# Substitutions in a minibinder against a DUF1488 protein

The target is a bacterial protein containing a DUF1488 domain.

Target sequence: MSQFIGAFEVTSKLTGQTYPCRFSHMWNGIATRHADTIDTKFFVDGQALVVGLAHTAFVKFREKTGRDLTDREASFVAAEYLRERLEEADVRPLYDVAHNDVLRLITQVGIK

The site centres on the target's strand residues Arg22, Ser24, His25, Met26, Trp27, Asn28, Lys41 and Phe43. Around them lie the helical residues Ile30, Ala31, Thr32 and Asp71, and the loop residues Gln3 and Phe4. The binder is a helical miniprotein of 89 residues.

Starting design: SRFEEFLKELGDPDVSEGVLKMLEKLYERNKEFIFEFVRNNPGLIDKEDFAQKGHYLAMKMGYKIEGRQYEKLKKIFYRMYEFVKRELQ

Here is the predicted structure of the unmutated complex.
């Protein structure tokens, strides 16, 4: 069984275009680009896009809840941010998701 | 096993016994996920994607891999990627 979000679709509110999306994998942004992030890669219409989640939000989540956000949960948070961007037709090769946005999205996708 | 043969081929001077033991444990624990990653993404991933995944799995197992050690480990994962691709043929 997949430990991550799988495939989904997003329809742009601005254009009506539908973006088929699929999660690829995640890694530590320090290792590849010197960012204190958990990076995720998605394929969107066959194009590789990276969504980087500020690691400090994971630390804050741990402080508030007493448990670690799981890899599966992180993939759903990243996917939710990507959905918000694609709904606005905001396609970029890299999205840096700031601390407060990560925390907001954790709540928005129902993680406790 | 064919993975043990692969590990013997890596055991040349530039690969420490500690790295070999790490790779053995990584493969043993994650074989199914590693094969699924490669099998399900034909033409969409490359050796860099595989190395990213391998590094992440190693870190989750408690192996701390930084800087120059990561650069050396990437080349090992490139070879492991070729091994996995051959096994899937």
């Amino acid at each position: 069984m997949s430990q991550f979000i799988g495939a989904f679709e997003v329809t742009s509110k601005l254009t009506g275009q539908t973006y088929p999306c699929r999660f690829s994998h995640m890694w530590n942004g320090i290792a590849t680009r010197h960012a204190d992030t958990i990076d995720t890669k998605f394929f969107v219409d066959g194009q590789a896009l990276v969504v980087g989640l500020a690691h400090t939000a994971f630390v804050k989540f741990r402080e508030k809840t007493g448990r670690d956000l799981t890899d599966r949960e992180a993939s759903f948070v990243a996917a939710e941010y990507l959905r918000e961007r694609l709904e606005e037709a905001d396609v970029r090769p890299l999205y840096d998701v700031a601390h407060n946005d990560v925390l907001r999205l954790i709540t928005q996708v129902g993680i406790k | 096993s064919r993975f043990e043969e692969f590990l013997k081929e890596l055991g040349d001077p530039d690969v420490s016994e500690g790295v070999l033991k790490m790779l053995e444990k990584l493969y043993e624990r994650n074989k199914e996920f590693i094969f699924e990653f490669v099998r399900n993404n034909p033409g969409l991933i490359d050796k860099e994607d595989f190395a990213q995944k391998g590094h992440y799995l190693a870190m989750k197992m408690g192996y701390k891999i930084e800087g120059r050690q990561y650069e050396k480990l990437k080349k090992i994962f490139y070879r492991m990627y070729e091994f996995v691709k051959r096994e899937l043929q």

At the outset, binder helix 3 supplies much of the interface through Asp49, Gln52, His55, Tyr56 and Lys60. Binder Phe37 in helix 2, Asn41 and Leu44 in the following loop, and Tyr70 in helix 4 also meet the target. Every structure and every change in binding described here is predicted, and none is measured. Each trial is made from, and compared with, the working design, meaning the best variant so far.

## Trial 1: Y56M

Y56M, in binder helix 3, is predicted to destabilize the complex. Tyr56 rests against target Met26, Trp27 and Asp71 and forms a hydrogen bond with Asp71. The methionine variant cannot be placed reliably on the target, so its contacts are unknown. Methionine has neither a ring nor a hydroxyl, which suggests that both packing and hydrogen bonding suffer. The starting design remains the working design.

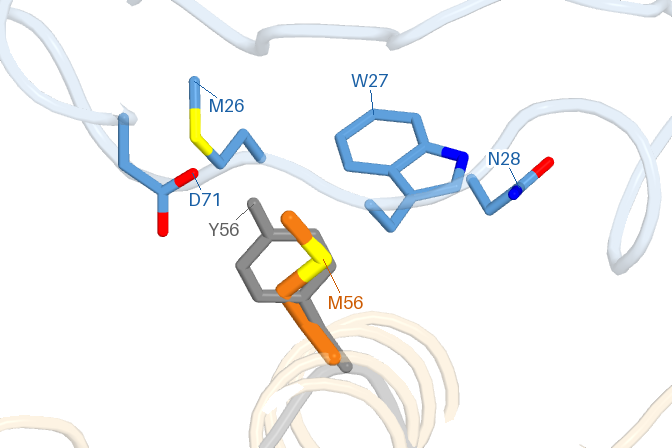
Y56M with target Met26, Trp27, Asn28 and Asp71, showing the old side chain in gray, the new one in orange and target residues in blue. The close-ups each come from a single predicted structure, whose polar contacts are dashed; the text follows the consensus of the predictions, so the two can differ.

## Trial 2: F33Y

F33Y, in binder helix 2, leaves predicted stability about the same. Phe33 only grazes target Met1 and Gln3, whereas Tyr33 lies against target Phe4. Pairing two aromatic rings is chemically reasonable, but it brings no clear benefit in this background, and Phe33 stays.

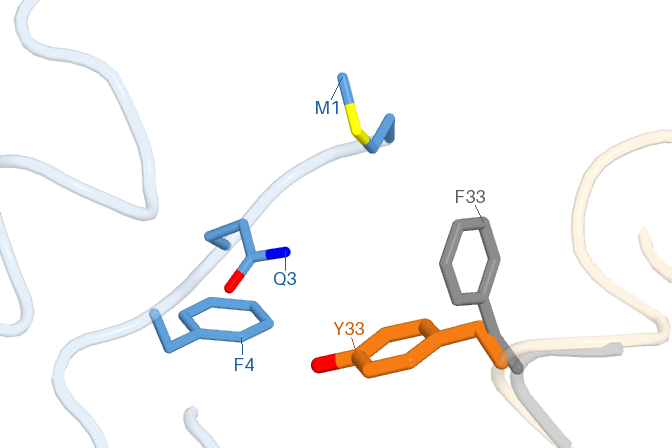
F33Y beside target Met1, Gln3 and Phe4.

## Trial 3: Y70I

In binder helix 4, Y70I is predicted to stabilize the complex. Both the tyrosine and the isoleucine sit against target Ala31, so the contacts alone do not explain the gain. A compact aliphatic side chain may fit alanine's small methyl group better than a large ring with a polar tip. Ile70 enters the working design.

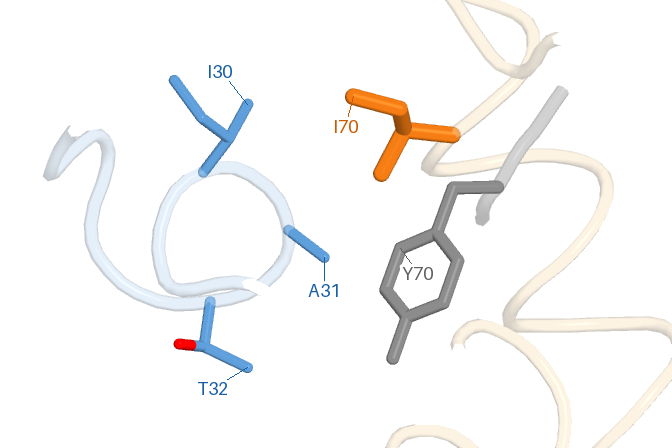
Y70I near target Ile30, Ala31 and Thr32.

## Trial 4: K53V

K53V, in binder helix 3, is predicted to stabilize the complex by a large margin. Lys53 makes only glancing contact with target His25, while Val53 packs against it, joining binder Phe37, Asp49 and Gln52 around that residue. A short branched side chain probably offers the histidine ring a firmer nonpolar surface than a long, flexible lysine does. Removing a positive charge from a region that includes target Lys41 may also help. Val53 is carried forward with Ile70.

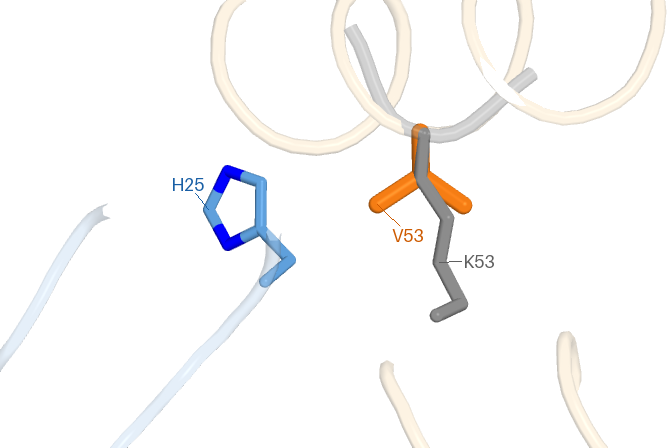
K53V next to target His25.

## Trial 5: F33Y+H55L

F33Y+H55L, spanning binder helices 2 and 3, is predicted to stabilize the complex. Tyr33 settles against target Phe4, which Phe33 only brushes. Leu55 has less contact with target Ala31 than His55 has, but binder Lys74 in helix 4 gains a hydrogen bond to the Ala31 backbone.

One reading is that replacing the histidine lets Lys74 approach the backbone. However, H55L is not tested alone, and the neutral result for F33Y in trial 2 comes from a different background, so the gain belongs to the pair. Both substitutions join the working design.

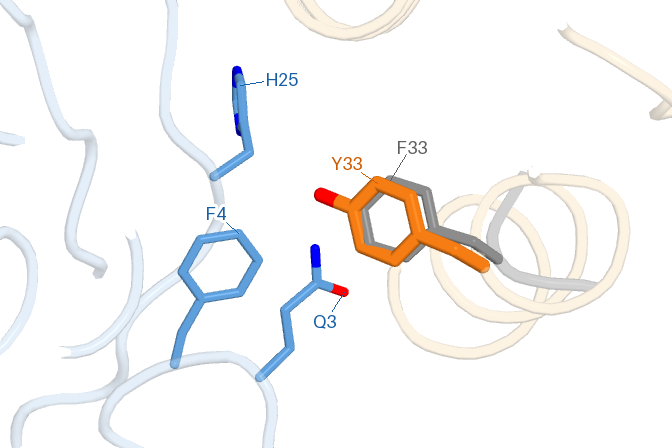
F33Y, one substitution of the pair, with target Gln3, Phe4 and His25.

## Trial 6: Y33H+L55F

At the same two binder positions, Y33H+L55F is predicted to destabilize the complex. His33 loses the contact with target Phe4 and finds no lasting replacement. Phe55 restores packing against target Ala31, yet the hydrogen bond from binder Lys74 to that residue's backbone disappears. This fits the idea that a ring at position 55 competes with Lys74, though either substitution could account for the loss. Tyr33 and Leu55 are retained.

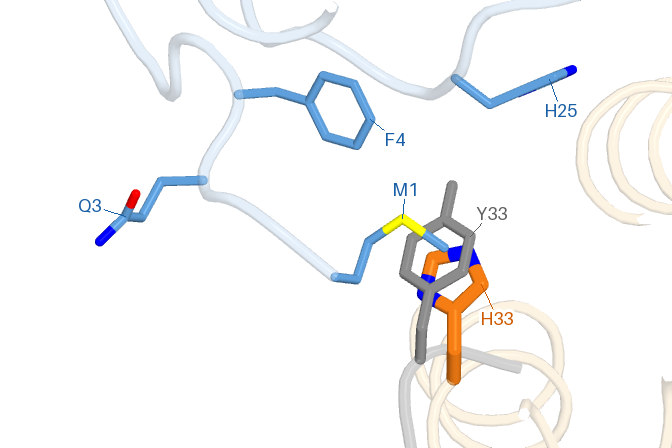
Y33H with target Met1, Gln3, Phe4 and His25.

## Trial 7: L20I

Predicted stability is essentially unchanged by L20I, in binder helix 2. Neither side chain maintains contact with the target, and exchanging similar hydrophobic residues away from the interface plausibly disturbs little. The working design keeps Leu20.

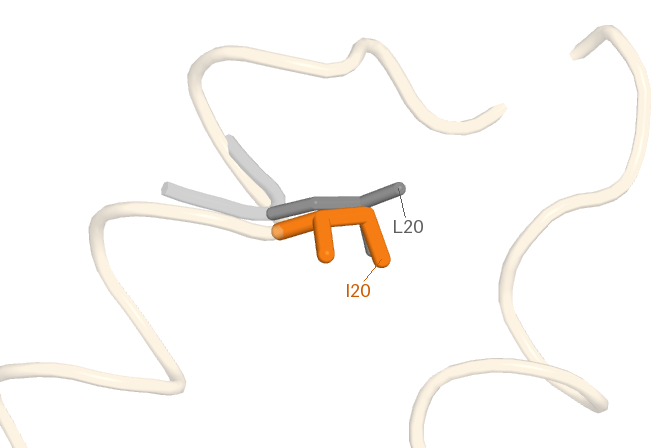
L20I, with no target residue close enough to be drawn.

## Trial 8: Q52I

Q52I, in binder helix 3, is predicted to destabilize the complex severely. Gln52 forms a hydrogen bond with target His25 and lies against target Trp27 and Thr32. Ile52 keeps both packing partners but has no polar group to offer the histidine. The missing hydrogen bond is the likely cause, and added hydrophobicity evidently does not compensate. Gln52 stays.

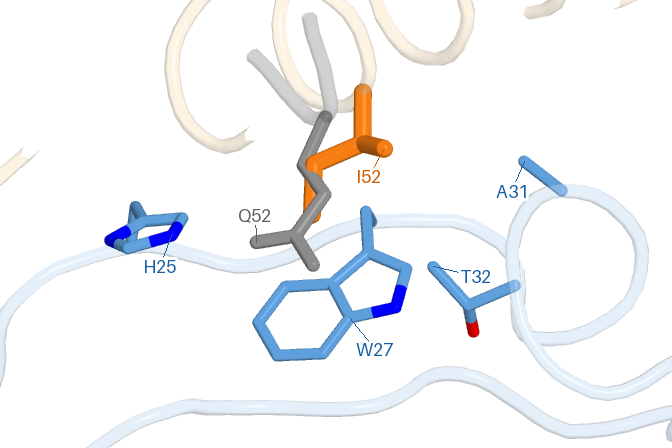
Q52I among target His25, Trp27, Ala31 and Thr32.

## Trial 9: Y33V+N40D

With Y33V+N40D, both in binder helix 2, the complex is predicted to be far less stable. Val33 no longer reaches target Phe4, and Asp40 loses the faint contact that Asn40 has with target Arg22. An aspartate might be expected to pair with that arginine, but no salt bridge appears. The Phe4 packing looks the more substantial loss, although this trial cannot separate the two effects. Neither substitution is kept.

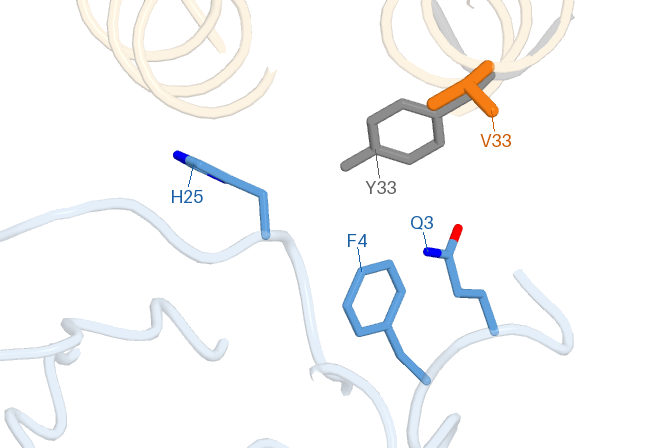
Y33V with target Gln3, Phe4 and His25.

## Trial 10: Q52K

Q52K is predicted to destabilize the complex greatly. No dependable bound arrangement emerges for this variant, so the fate of the helix 3 contacts with target His25, Trp27 and Thr32 cannot be read. Lysine is longer than glutamine, is charged, and can only donate hydrogen bonds through its side chain. Together with trial 8, this suggests that the position suits a neutral amide, and that polarity alone is insufficient. The working design is unchanged.

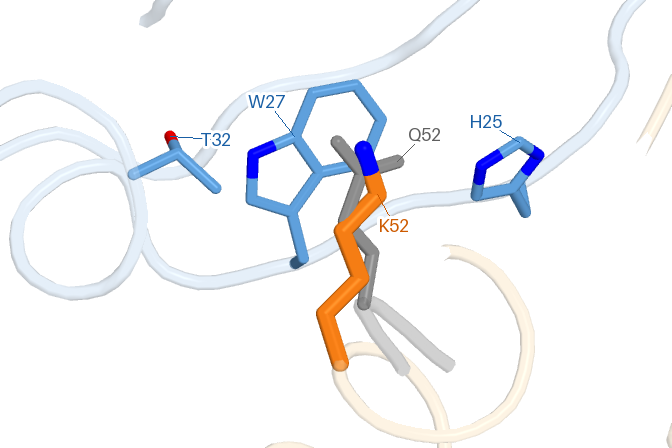
Q52K beside target His25, Trp27 and Thr32.

## Trial 11: Y33I

Y33I, made alone in binder helix 2, is predicted to destabilize the complex strongly. Ile33 has no persistent target contact, so the packing against target Phe4 is gone. Isoleucine is hydrophobic, but probably lacks the reach and flat face needed to meet that loop. The result also shows that a change at position 33 can by itself produce a large loss like that in trial 9. Tyr33 remains.

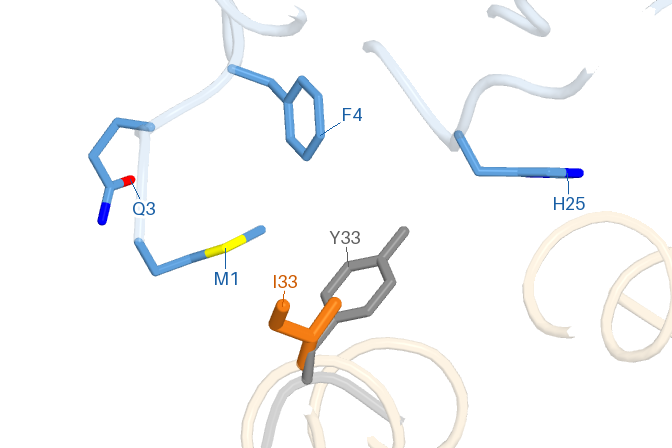
Y33I near target Met1, Gln3, Phe4 and His25.

## Trial 12: N40Q+Y56M

N40Q+Y56M, in binder helices 2 and 3, is predicted to destabilize the complex. Gln40 skims target Arg22 much as Asn40 does. Tyr56 in the working design touches target Phe4, Met26, Trp27 and Asp71, whereas Met56 keeps only Met26 and Trp27 and loses the hydrogen bond to Asp71. These changes and trial 1 point toward position 56, without excluding an effect of N40Q. The pair is set aside.

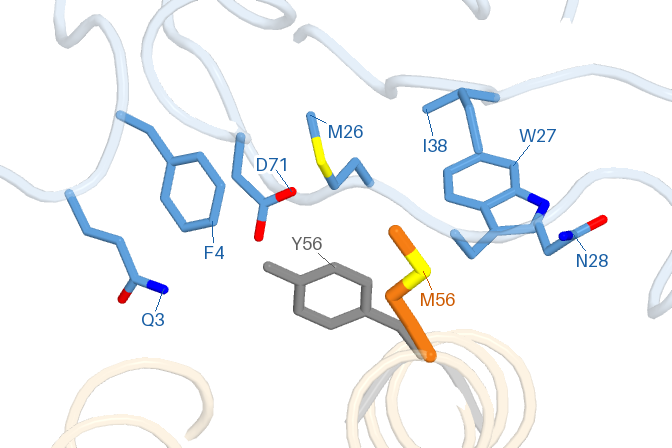
Y56M with nearby target residues, including Phe4, Met26, Trp27 and Asp71.

## Trial 13: M61Q

M61Q makes no appreciable difference to predicted stability. Although position 61 belongs to binder helix 3, neither methionine nor glutamine engages the target steadily, which probably explains why a more polar side chain is tolerated. Met61 is kept.

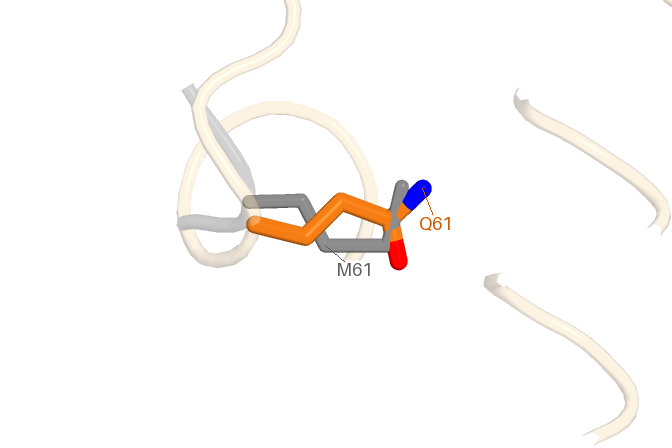
M61Q, with no target residue within drawing distance.

## Trial 14: Y33L+M59Y

A large destabilization is predicted for Y33L+M59Y, in binder helices 2 and 3. Leu33 fails to hold target Phe4, as do histidine, valine and isoleucine at this position. Met59 lies against target Asn28, while Tyr59 hardly meets it, perhaps because a rigid ring adapts less well than a flexible chain. Two contacts weaken together, and their shares of the loss are unknown. Tyr33 and Met59 both stay.

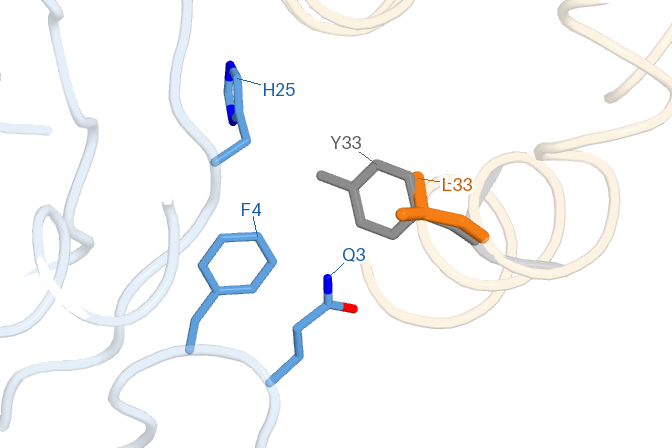
Y33L alongside target Gln3, Phe4 and His25.

## Trial 15: L44K

L44K, in the binder loop between helices 2 and 3, is predicted to leave the complex about as stable as before. Both residues rest on target Phe43. The methylene groups of lysine can presumably stand in for leucine while its charged end stays in solvent. With no clear gain, Leu44 is retained.

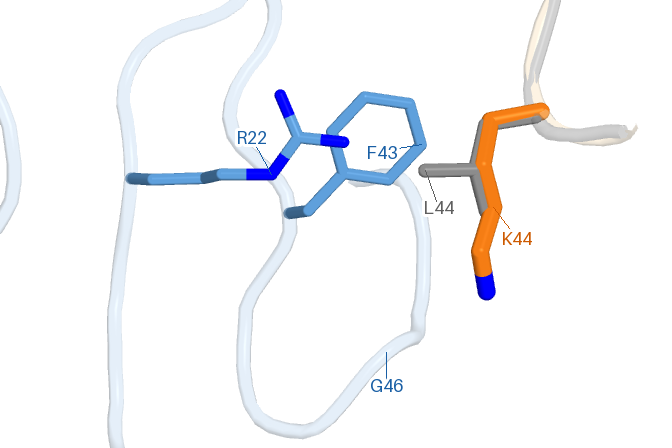
L44K with target Arg22, Phe43 and Gly46.

## Trial 16: Y56L

Y56L, in binder helix 3, is predicted to destabilize the complex sharply. Leu56 still meets target Met26 and Trp27, but loses target Phe4 and Asp71, including the hydrogen bond. Methionine shows the same pattern in trial 12, so the contacts do not explain why the penalty is larger here. Both results suggest that tyrosine matters because it spans the nonpolar patch and also reaches the carboxylate. Tyr56 stays.

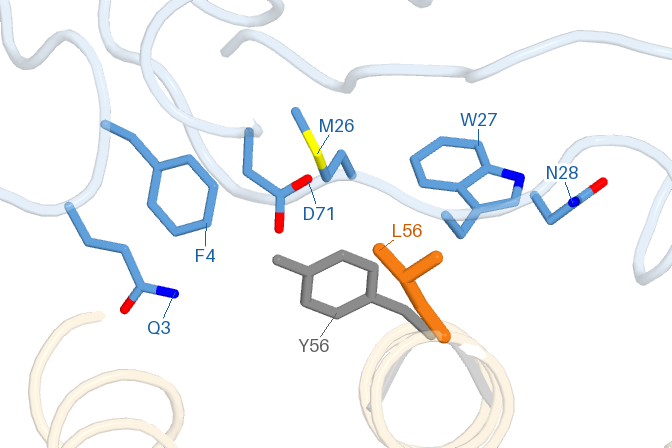
Y56L among target Gln3, Phe4, Met26, Trp27, Asn28 and Asp71.

## The final design

The best variant is the working design from trial 5, carrying F33Y+K53V+H55L+Y70I. It is predicted to form a far more stable complex than the starting design, and its interface is modelled with confidence.

Final design: SRFEEFLKELGDPDVSEGVLKMLEKLYERNKEYIFEFVRNNPGLIDKEDFAQVGLYLAMKMGYKIEGRQIEKLKKIFYRMYEFVKRELQ

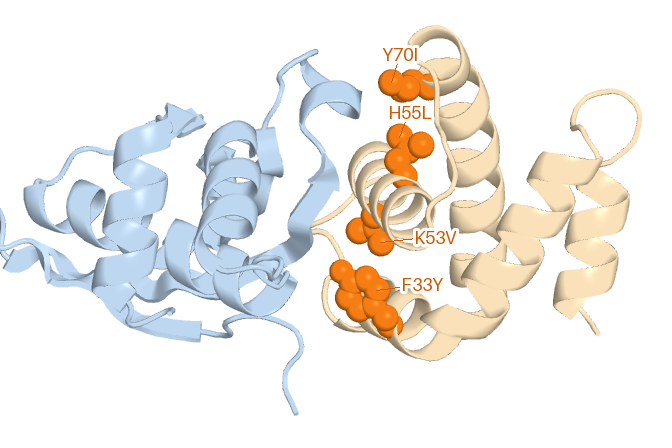
The whole final complex, with the target in pale blue, the binder in pale orange and the side chains that differ from the start as orange spheres.

## What this target wants from a binder

The predictions favor a binder that surrounds target His25 with close packing and a hydrogen bond. Binder Gln52 supplies a neutral amide, Val53 a compact nonpolar surface, and Phe37 and Asp49 further packing. Tyrosine is favored at binder position 56, where it spans target Phe4, Met26 and Trp27 and bonds to Asp71. Binder position 33 favors a large aromatic side chain, with tyrosine making the fullest contact with target Phe4.

Near target Ala31, isoleucine is preferred to tyrosine at binder position 70. Binder Leu55, favored in combination with Tyr33, accompanies a hydrogen bond from Lys74 to the target backbone. The modelled interface also includes salt bridges from binder Asp49 and Lys60 to target Lys41 and Asp71 respectively, a hydrogen bond from binder Asn41 to target Arg22, and binder Met59 against target Asn28, though no trial isolates these.

The predictions argue against isoleucine or lysine at binder position 52, lysine at 53, methionine or leucine at 56, and aliphatic side chains at 33. Positions 20, 44 and 61 tolerate the substitutions tried, without a predicted gain.